Fitting a nanobody to LYR motif-containing protein 2

How can a binder cover greasy side chains without stranding the charged ones beside them? That is the problem posed by this largely helical site on LYR motif-containing protein 2, from Chlamydomonadales, where leucine and methionine lie among glutamates, glutamines and basic residues. Burying hydrocarbon generally pays, while burying a charge without a partner costs. Every structure here, and every gain, loss or tie, is a computational estimate rather than a measurement.

The target sequence: MPASPAQGLRHFIYRSQVLSVYRQFVRASRSLGNGPQRAELVREVRANFDAQKQVADLQAIKFHLSEARKRLEQLQNMLGLQR

The starting nanobody, our first working design: QVQLQESGGGLVQAGGSLRLSCAASGRTDGLYAMGWFRQAPGKEREFVTAIRWSDGRTNYADSVKGRFTISRDNAKNTAYLQMNSLKPEDTAVYYCAGLFLSGTFRPGQLLYWGQGTQVTVSS

Residues are numbered sequentially along each chain, not by an antibody scheme. CDR1, CDR2 and CDR3 are the nanobody's variable loops, and every swap is made in the binder.

1. Would you estimate that L111T strengthens, weakens or preserves binding? Weakens, by this estimate. Leu111 in CDR3 rests against the target's Gln74 and Met78, whereas the mutant has no reliable placement. Threonine is shorter and more polar, so it probably covers the methionine less well.

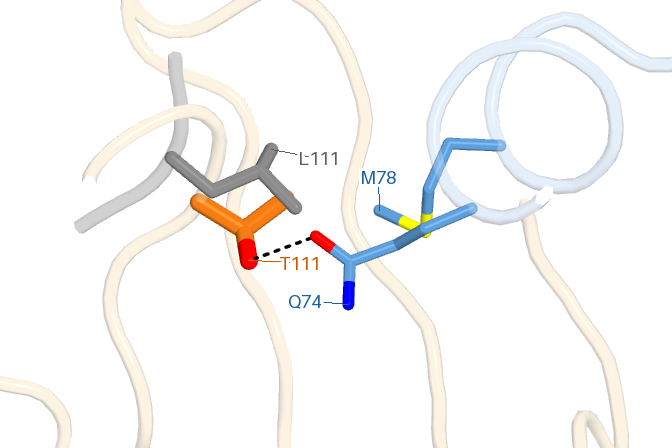
L111T beside target Gln74 and Met78, with the old side chain gray, the new one orange and target residues blue. Each close-up shows one of several predicted models, with close polar atoms joined by dashes; the text follows the consensus of the predictions, so the two can differ.

2. Is the mutant with G35R, R52H and R106Y predicted to bind better, worse or the same? Much worse. Gly35 in CDR1 grazes target Met78, Arg52 in CDR2 has no steady partner, and Arg106 in CDR3 brushes target Glu44. No dependable complex emerges. Arginine may crowd the methionine, but these swaps cannot be judged separately.

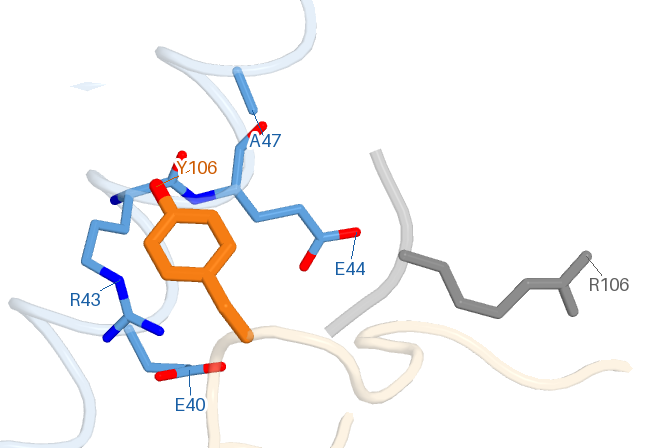
R106Y, laid onto the earlier pose, near target Glu40, Arg43 and Glu44.

3. Is predicted binding lower or higher after L111F? Neither; essentially the same. Phenylalanine keeps leucine's contacts with target Gln74 and Met78 and also reaches Leu75. The position seems to accept either large hydrophobic side chain, and the working design keeps leucine.

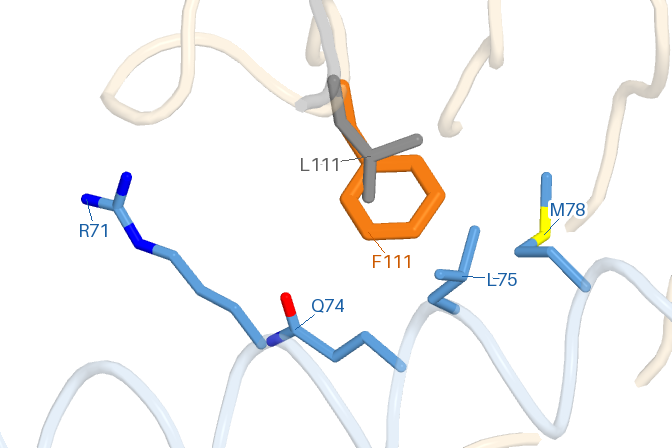
L111F with target Gln74, Leu75 and Met78.

4. If R57I and T104I went in, would the modelled complex be more or less stable? Less stable. Position 57 in CDR2 gives up a glancing contact with target Gly80. Position 104 in CDR3, which only skimmed target Glu40, now lies against Phe25, Leu41 and Glu44 and forms a backbone hydrogen bond to Arg71. Meanwhile, the binder's framework Phe37 and Trp113 leave target Met78 and Gln74, respectively, so the new packing may come at the framework's expense.

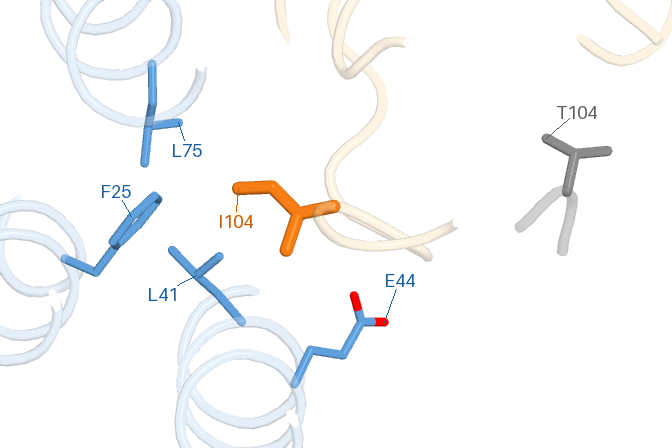
T104I, with the old binder laid onto the new pose, among target Phe25, Leu41 and Glu44.

5. What is the predicted binding consequence of A97F with L99M? Decline, and a steep one. In CDR3, Ala97 touches target Met78, and Leu99 sits against Leu75, Met78 and Leu79. The mutant's position is uncertain. Both replacements are hydrophobic, so the trouble may be shape, perhaps a ring where only a methyl fits.

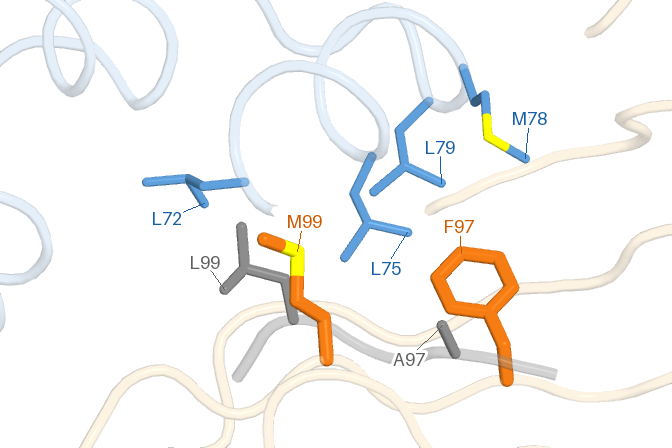
A97F and L99M near target Leu75, Met78 and Leu79.

6. Do Y32G, G35A and L110I together strengthen, weaken or preserve binding? They weaken it greatly, by this estimate. Tyr32 in CDR1 covers target Leu32 and Leu79, Gly35 borders Met78, and Leu110 in CDR3 meets Phe25 and Glu44. With all three altered, the binder finds no convincing position, and no one swap can be blamed.

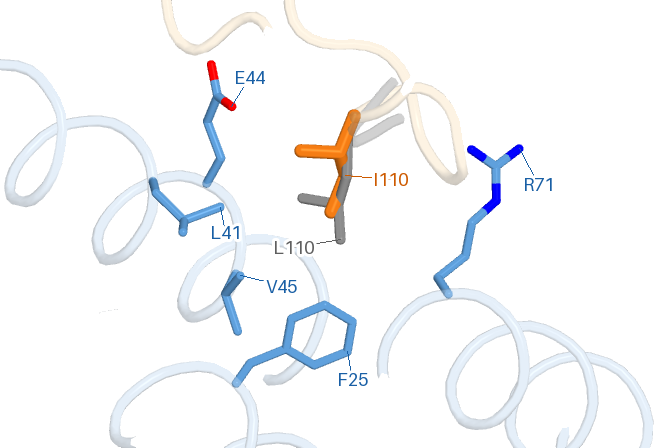
L110I near target Phe25, Leu41 and Glu44.

7. Is the G108L mutant expected to bind better, worse or the same as the working design? The same. This CDR3 position keeps its backbone hydrogen bond to target Arg71, and leucine adds contact with Phe25 and Asn48. There seems to be room here but no clear reward for filling it, so glycine stays.

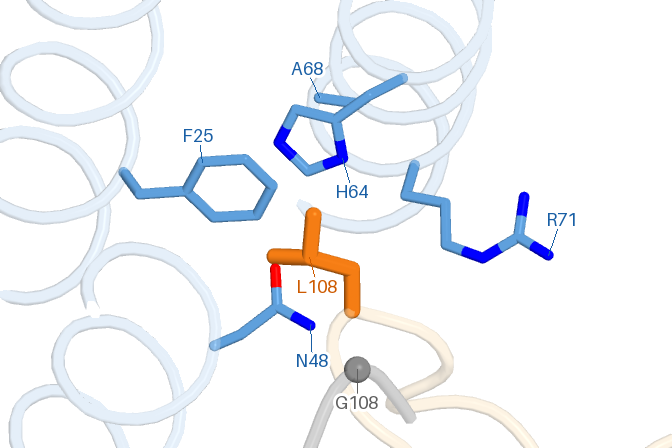
G108L with target Phe25, Asn48 and Arg71.

8. Is computed binding lower or higher after Y32W, L99A and S102G? Lower, and the pose becomes doubtful. Tryptophan enlarges the ring beside target Leu32 and Leu79, alanine trims the side chain covering Leu75, Met78 and Leu79, and glycine replaces a CDR3 serine at the edge of Glu40. Lost hydrophobic cover is a plausible cause, though it is not tested alone.

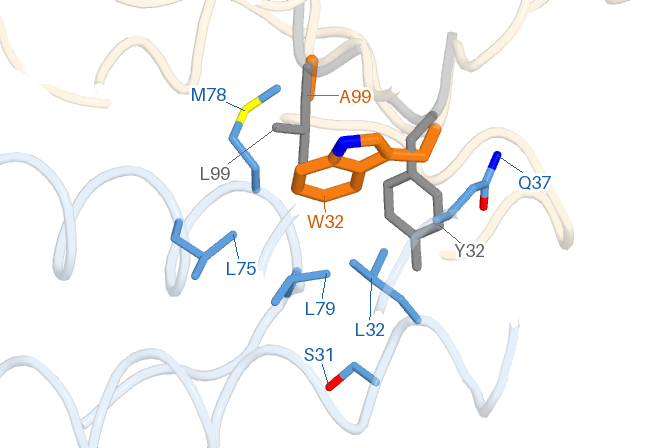
Y32W and L99A near target Leu32, Leu75, Met78 and Leu79.

9. With L99D, T104V and L110I, would the predicted complex be more or less stable? Far less stable, with no trustworthy arrangement. The swaps at 104 and 110, formerly by target Glu40 and by Phe25 and Glu44, are chemically mild. Aspartate at 99, however, brings a charge to the target's oily Leu75, Met78 and Leu79, making it the likeliest suspect.

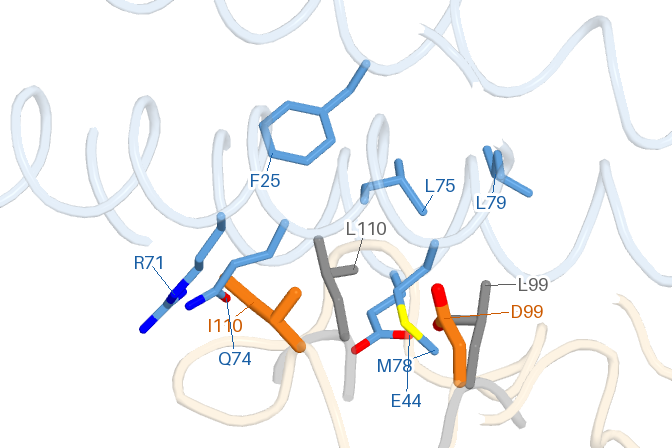
L99D and L110I, laid onto the earlier pose, near target Phe25, Glu44, Leu75, Met78 and Leu79.

10. What verdict describes the predicted effect of A50D with L111F on binding? Decline, a large one. Ala50 in CDR2 and Leu111 both touch target Met78, and the mutant cannot be placed with confidence. Since L111F alone is neutral, the evidence points to A50D, probably because methionine offers nothing to repay stripping water from a carboxylate.

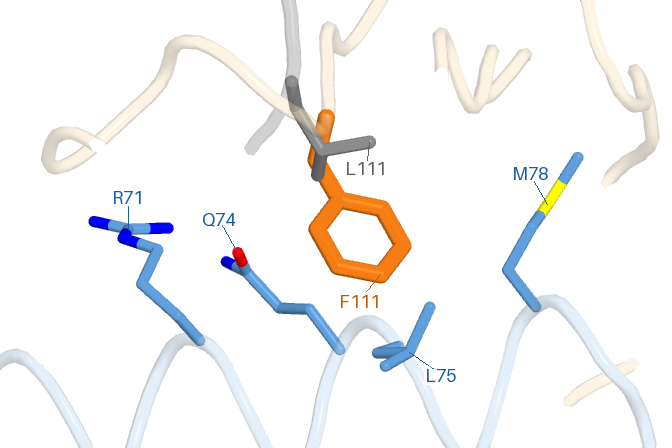
L111F near target Gln74, Leu75 and Met78.

11. What is your estimate for G35L with L110I: stronger, weaker or preserved binding? Much weaker, by this estimate, and without a settled pose. Leucine adds bulk where glycine skirts target Met78, while isoleucine moves a branch closer to the backbone beside Phe25 and Glu44. Either could spoil the fit; neither position is ever changed alone.

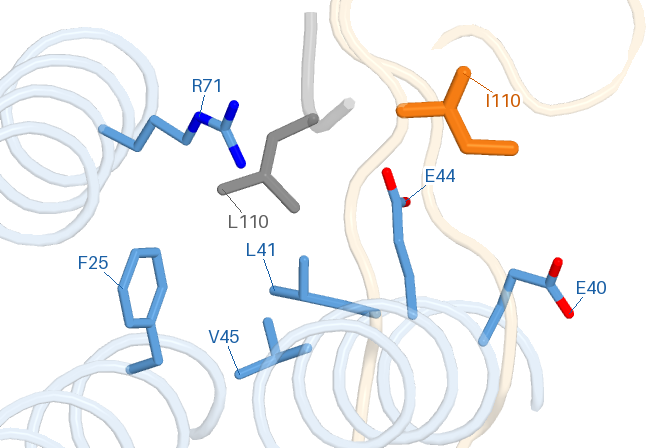
L110I, laid onto the earlier pose, near target Phe25, Leu41 and Glu44.

12. Is predicted binding better, worse or the same with L99P, S102G and L110V? Far worse. The original side chains meet the target's Leu75–Met78–Leu79 patch, Glu40, and Phe25 and Glu44, respectively, and the mutant yields no credible complex. Both leucines become smaller, and proline may also distort CDR3.

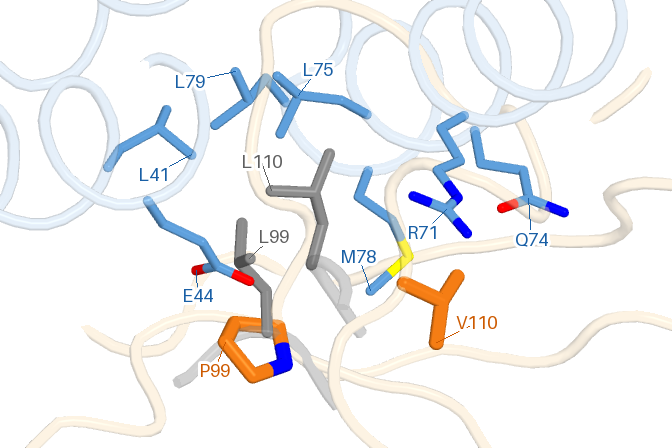
L99P and L110V, laid onto the earlier pose, near target Glu44, Leu75, Met78 and Leu79.

13. Is modelled binding lower or higher after Y32S? Higher. Serine gives up tyrosine's packing on target Leu32 and Leu79, only brushing Gln37 and Leu79, and the binder shifts. Its Ala33 now meets target Met78, and its Arg52 leans on Leu79 and hydrogen bonds to that residue's backbone, although its Phe37 and Trp113 leave target Gln74. The gain probably comes from this resettling. The mutant becomes the working design.

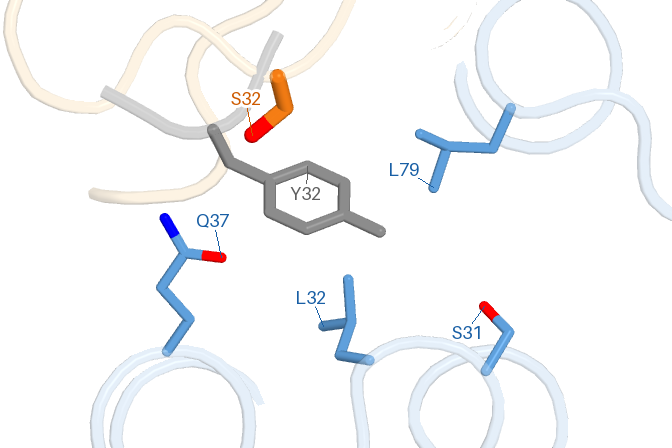
Y32S with target Leu32, Gln37 and Leu79.

14. If F105A and L111F went in, would the computed complex be more or less stable? About equally stable. Shrinking Phe105 in CDR3 removes its contacts with target Phe25, Glu44, Val45 and Asn48. Phe111 retains target Gln74 but trades Met78 for Leu75, and binder Ser32 gains a hydrogen bond to target Gln37. The ring at 105 is either dispensable or compensated for. Neither swap is kept.

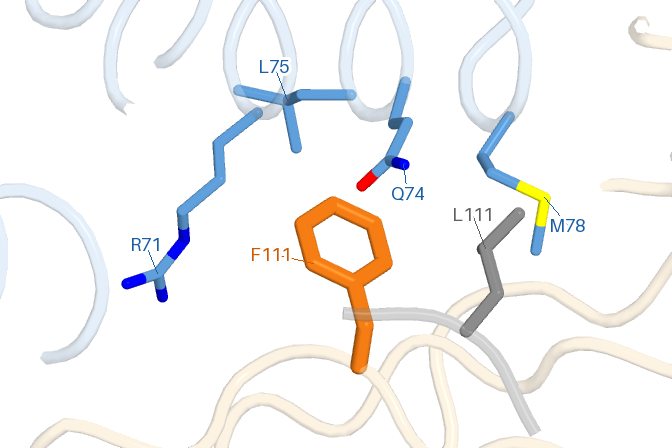
L111F beside target Gln74, Leu75 and Met78.

15. What do S32F, A33S and S102R do to predicted binding? Improvement. Phe32 restores cover over target Leu32 and Leu79. Ser33 in CDR1 stays against Met78 and adds a hydrogen bond to its backbone. Position 102 goes from grazing target Glu44 to bonding with Glu40 through its own backbone. The pose moves, loosening CDR2's hold on target Leu79 and Gly80 but restoring the salt bridge from binder Glu44 to target Lys70. The credit cannot be divided, and all three swaps enter the working design.

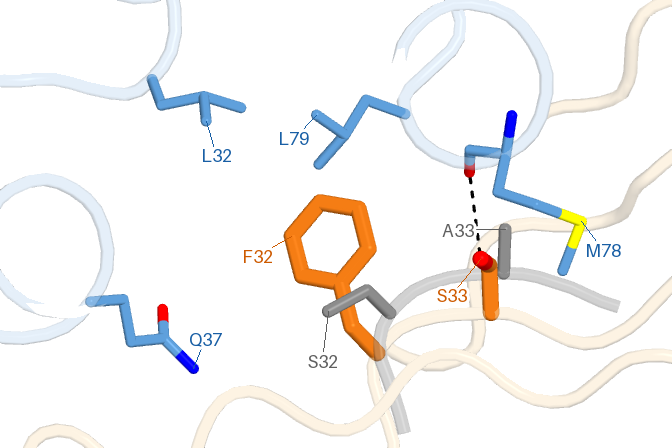
S32F and A33S with target Leu32, Met78 and Leu79.

16. Would you expect G98E with P107V to strengthen, weaken or preserve binding? Weaken, by this estimate. In CDR3, position 98 still only grazes target Met78, while 107 goes from brushing target Glu44 to a backbone hydrogen bond with it and packing on Val45 and Asn48. Yet the salt bridge to target Lys70 disappears, as does binder Ala97's contact with Met78. A charge near the methionine, or the loss of proline's stiffness, may outweigh the gains.

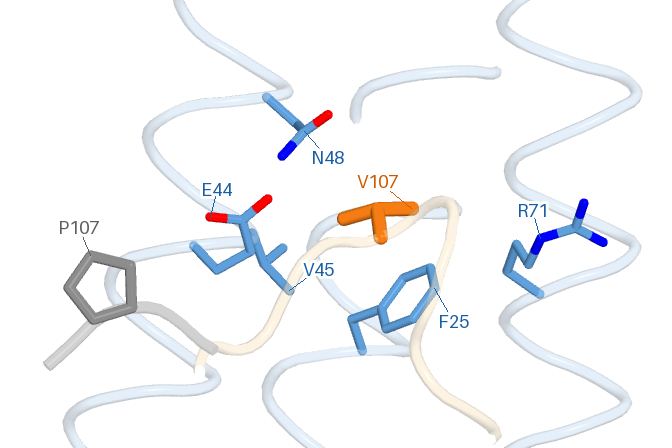
P107V, with the old binder laid onto the new pose, near target Glu44, Val45 and Asn48.

17. Is the mutant with F32Y and L111F predicted to bind better, worse or the same? Better. Tyr32 covers target Leu32 and Leu79 as phenylalanine does, and Phe111 sits firmly on Gln74 and Met78, which leucine had come to touch only lightly. Binder Leu99 gains target Leu75, and binder Leu101 trades target Leu41 for Leu32. L111F was neutral earlier, so the benefit may depend on the new surroundings or on tyrosine. Both swaps join the working design.

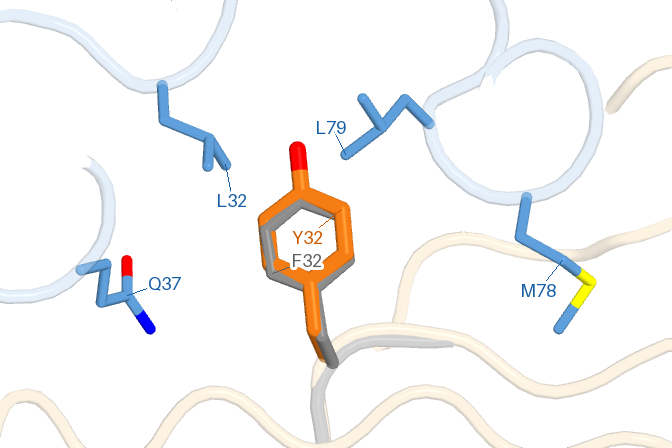
F32Y with target Leu32 and Leu79.

18. Is predicted binding lower or higher after R102T? Lower. Threonine keeps the backbone hydrogen bond to target Glu40 and even adds one from its side chain. However, binder Thr104 and Gly108 lose their backbone bonds to target Arg43 and Glu44. Arginine may help set the loop's shape, or its charge may suit the nearby glutamates, although no salt bridge from it is modelled.

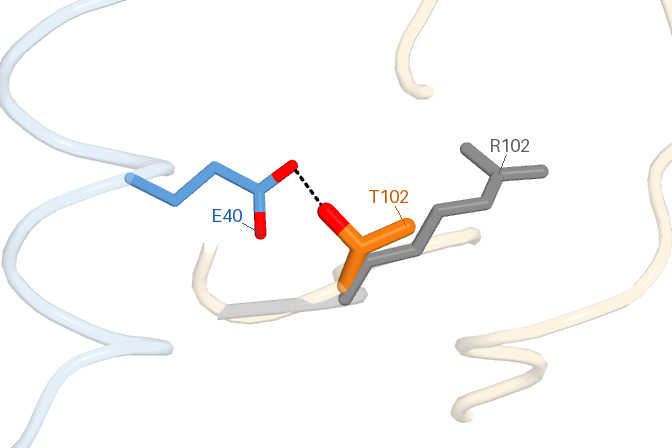
R102T with target Glu40.

19. If S33R went in, would the modelled complex be more or less stable? Much less stable. Arginine extends serine's packing and backbone bonding from target Met78 to Leu79 as well. But the binder shifts, and its Leu99 abandons target Leu75, Met78 and Leu79 for Leu32. The long, charged side chain seems to displace a better partner for that patch, so serine stays.

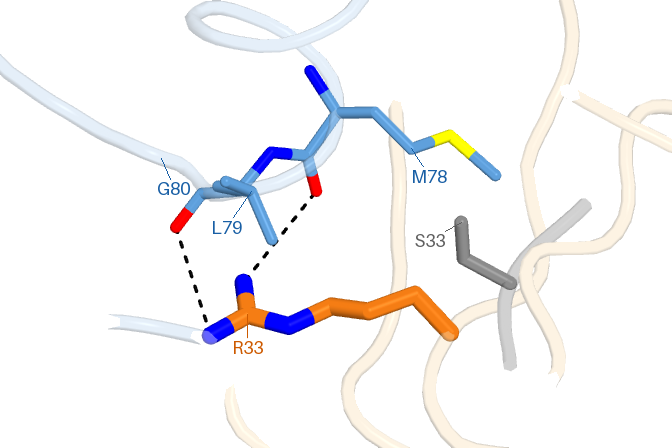
S33R with target Met78, Leu79 and Gly80.

The best design overall comes from trial 17 and is predicted to bind far better than the start, with a confidently modelled interface. Position 32 has returned to tyrosine, leaving A33S, S102R and L111F as the net changes.

Its sequence: QVQLQESGGGLVQAGGSLRLSCAASGRTDGLYSMGWFRQAPGKEREFVTAIRWSDGRTNYADSVKGRFTISRDNAKNTAYLQMNSLKPEDTAVYYCAGLFLRGTFRPGQLFYWGQGTQVTVSS

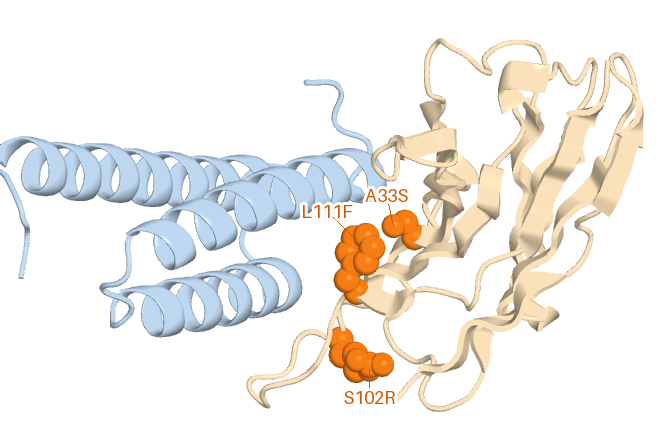
The whole final complex, with the target pale blue, the binder pale orange and side chains that differ from the start as orange spheres.

What, then, does this target want? The predictions favor close, uncharged cover for its Leu75, Met78 and Leu79. The binder supplies Leu99 across that patch and surrounds Met78 with large hydrophobic side chains at 37 and 111 and small ones at 33, 50 and 97, with Ser33 also bonding to the target's backbone. Binder Tyr32 and Leu101 cover target Leu32, though serine at 32 also fares well in a shifted pose.

Around this core, the models favor polar partners. The CDR3 backbone bonds to target Gln37, Glu40, Arg43 and Glu44, with arginine preferred to threonine at binder position 102 and Leu110 packing alongside. Binder Asn59 bonds to the backbone of target Asn77, and binder Glu44 pairs with target Lys70.

The predictions argue against putting charge beside target Met78 or shrinking binder position 111 to threonine. Less certainly, since those swaps come in groups, they discourage enlarging binder Gly35 or Ala97 and replacing Leu99 or Leu110. Nor do they reward extra contacts that cost the binder its hold elsewhere.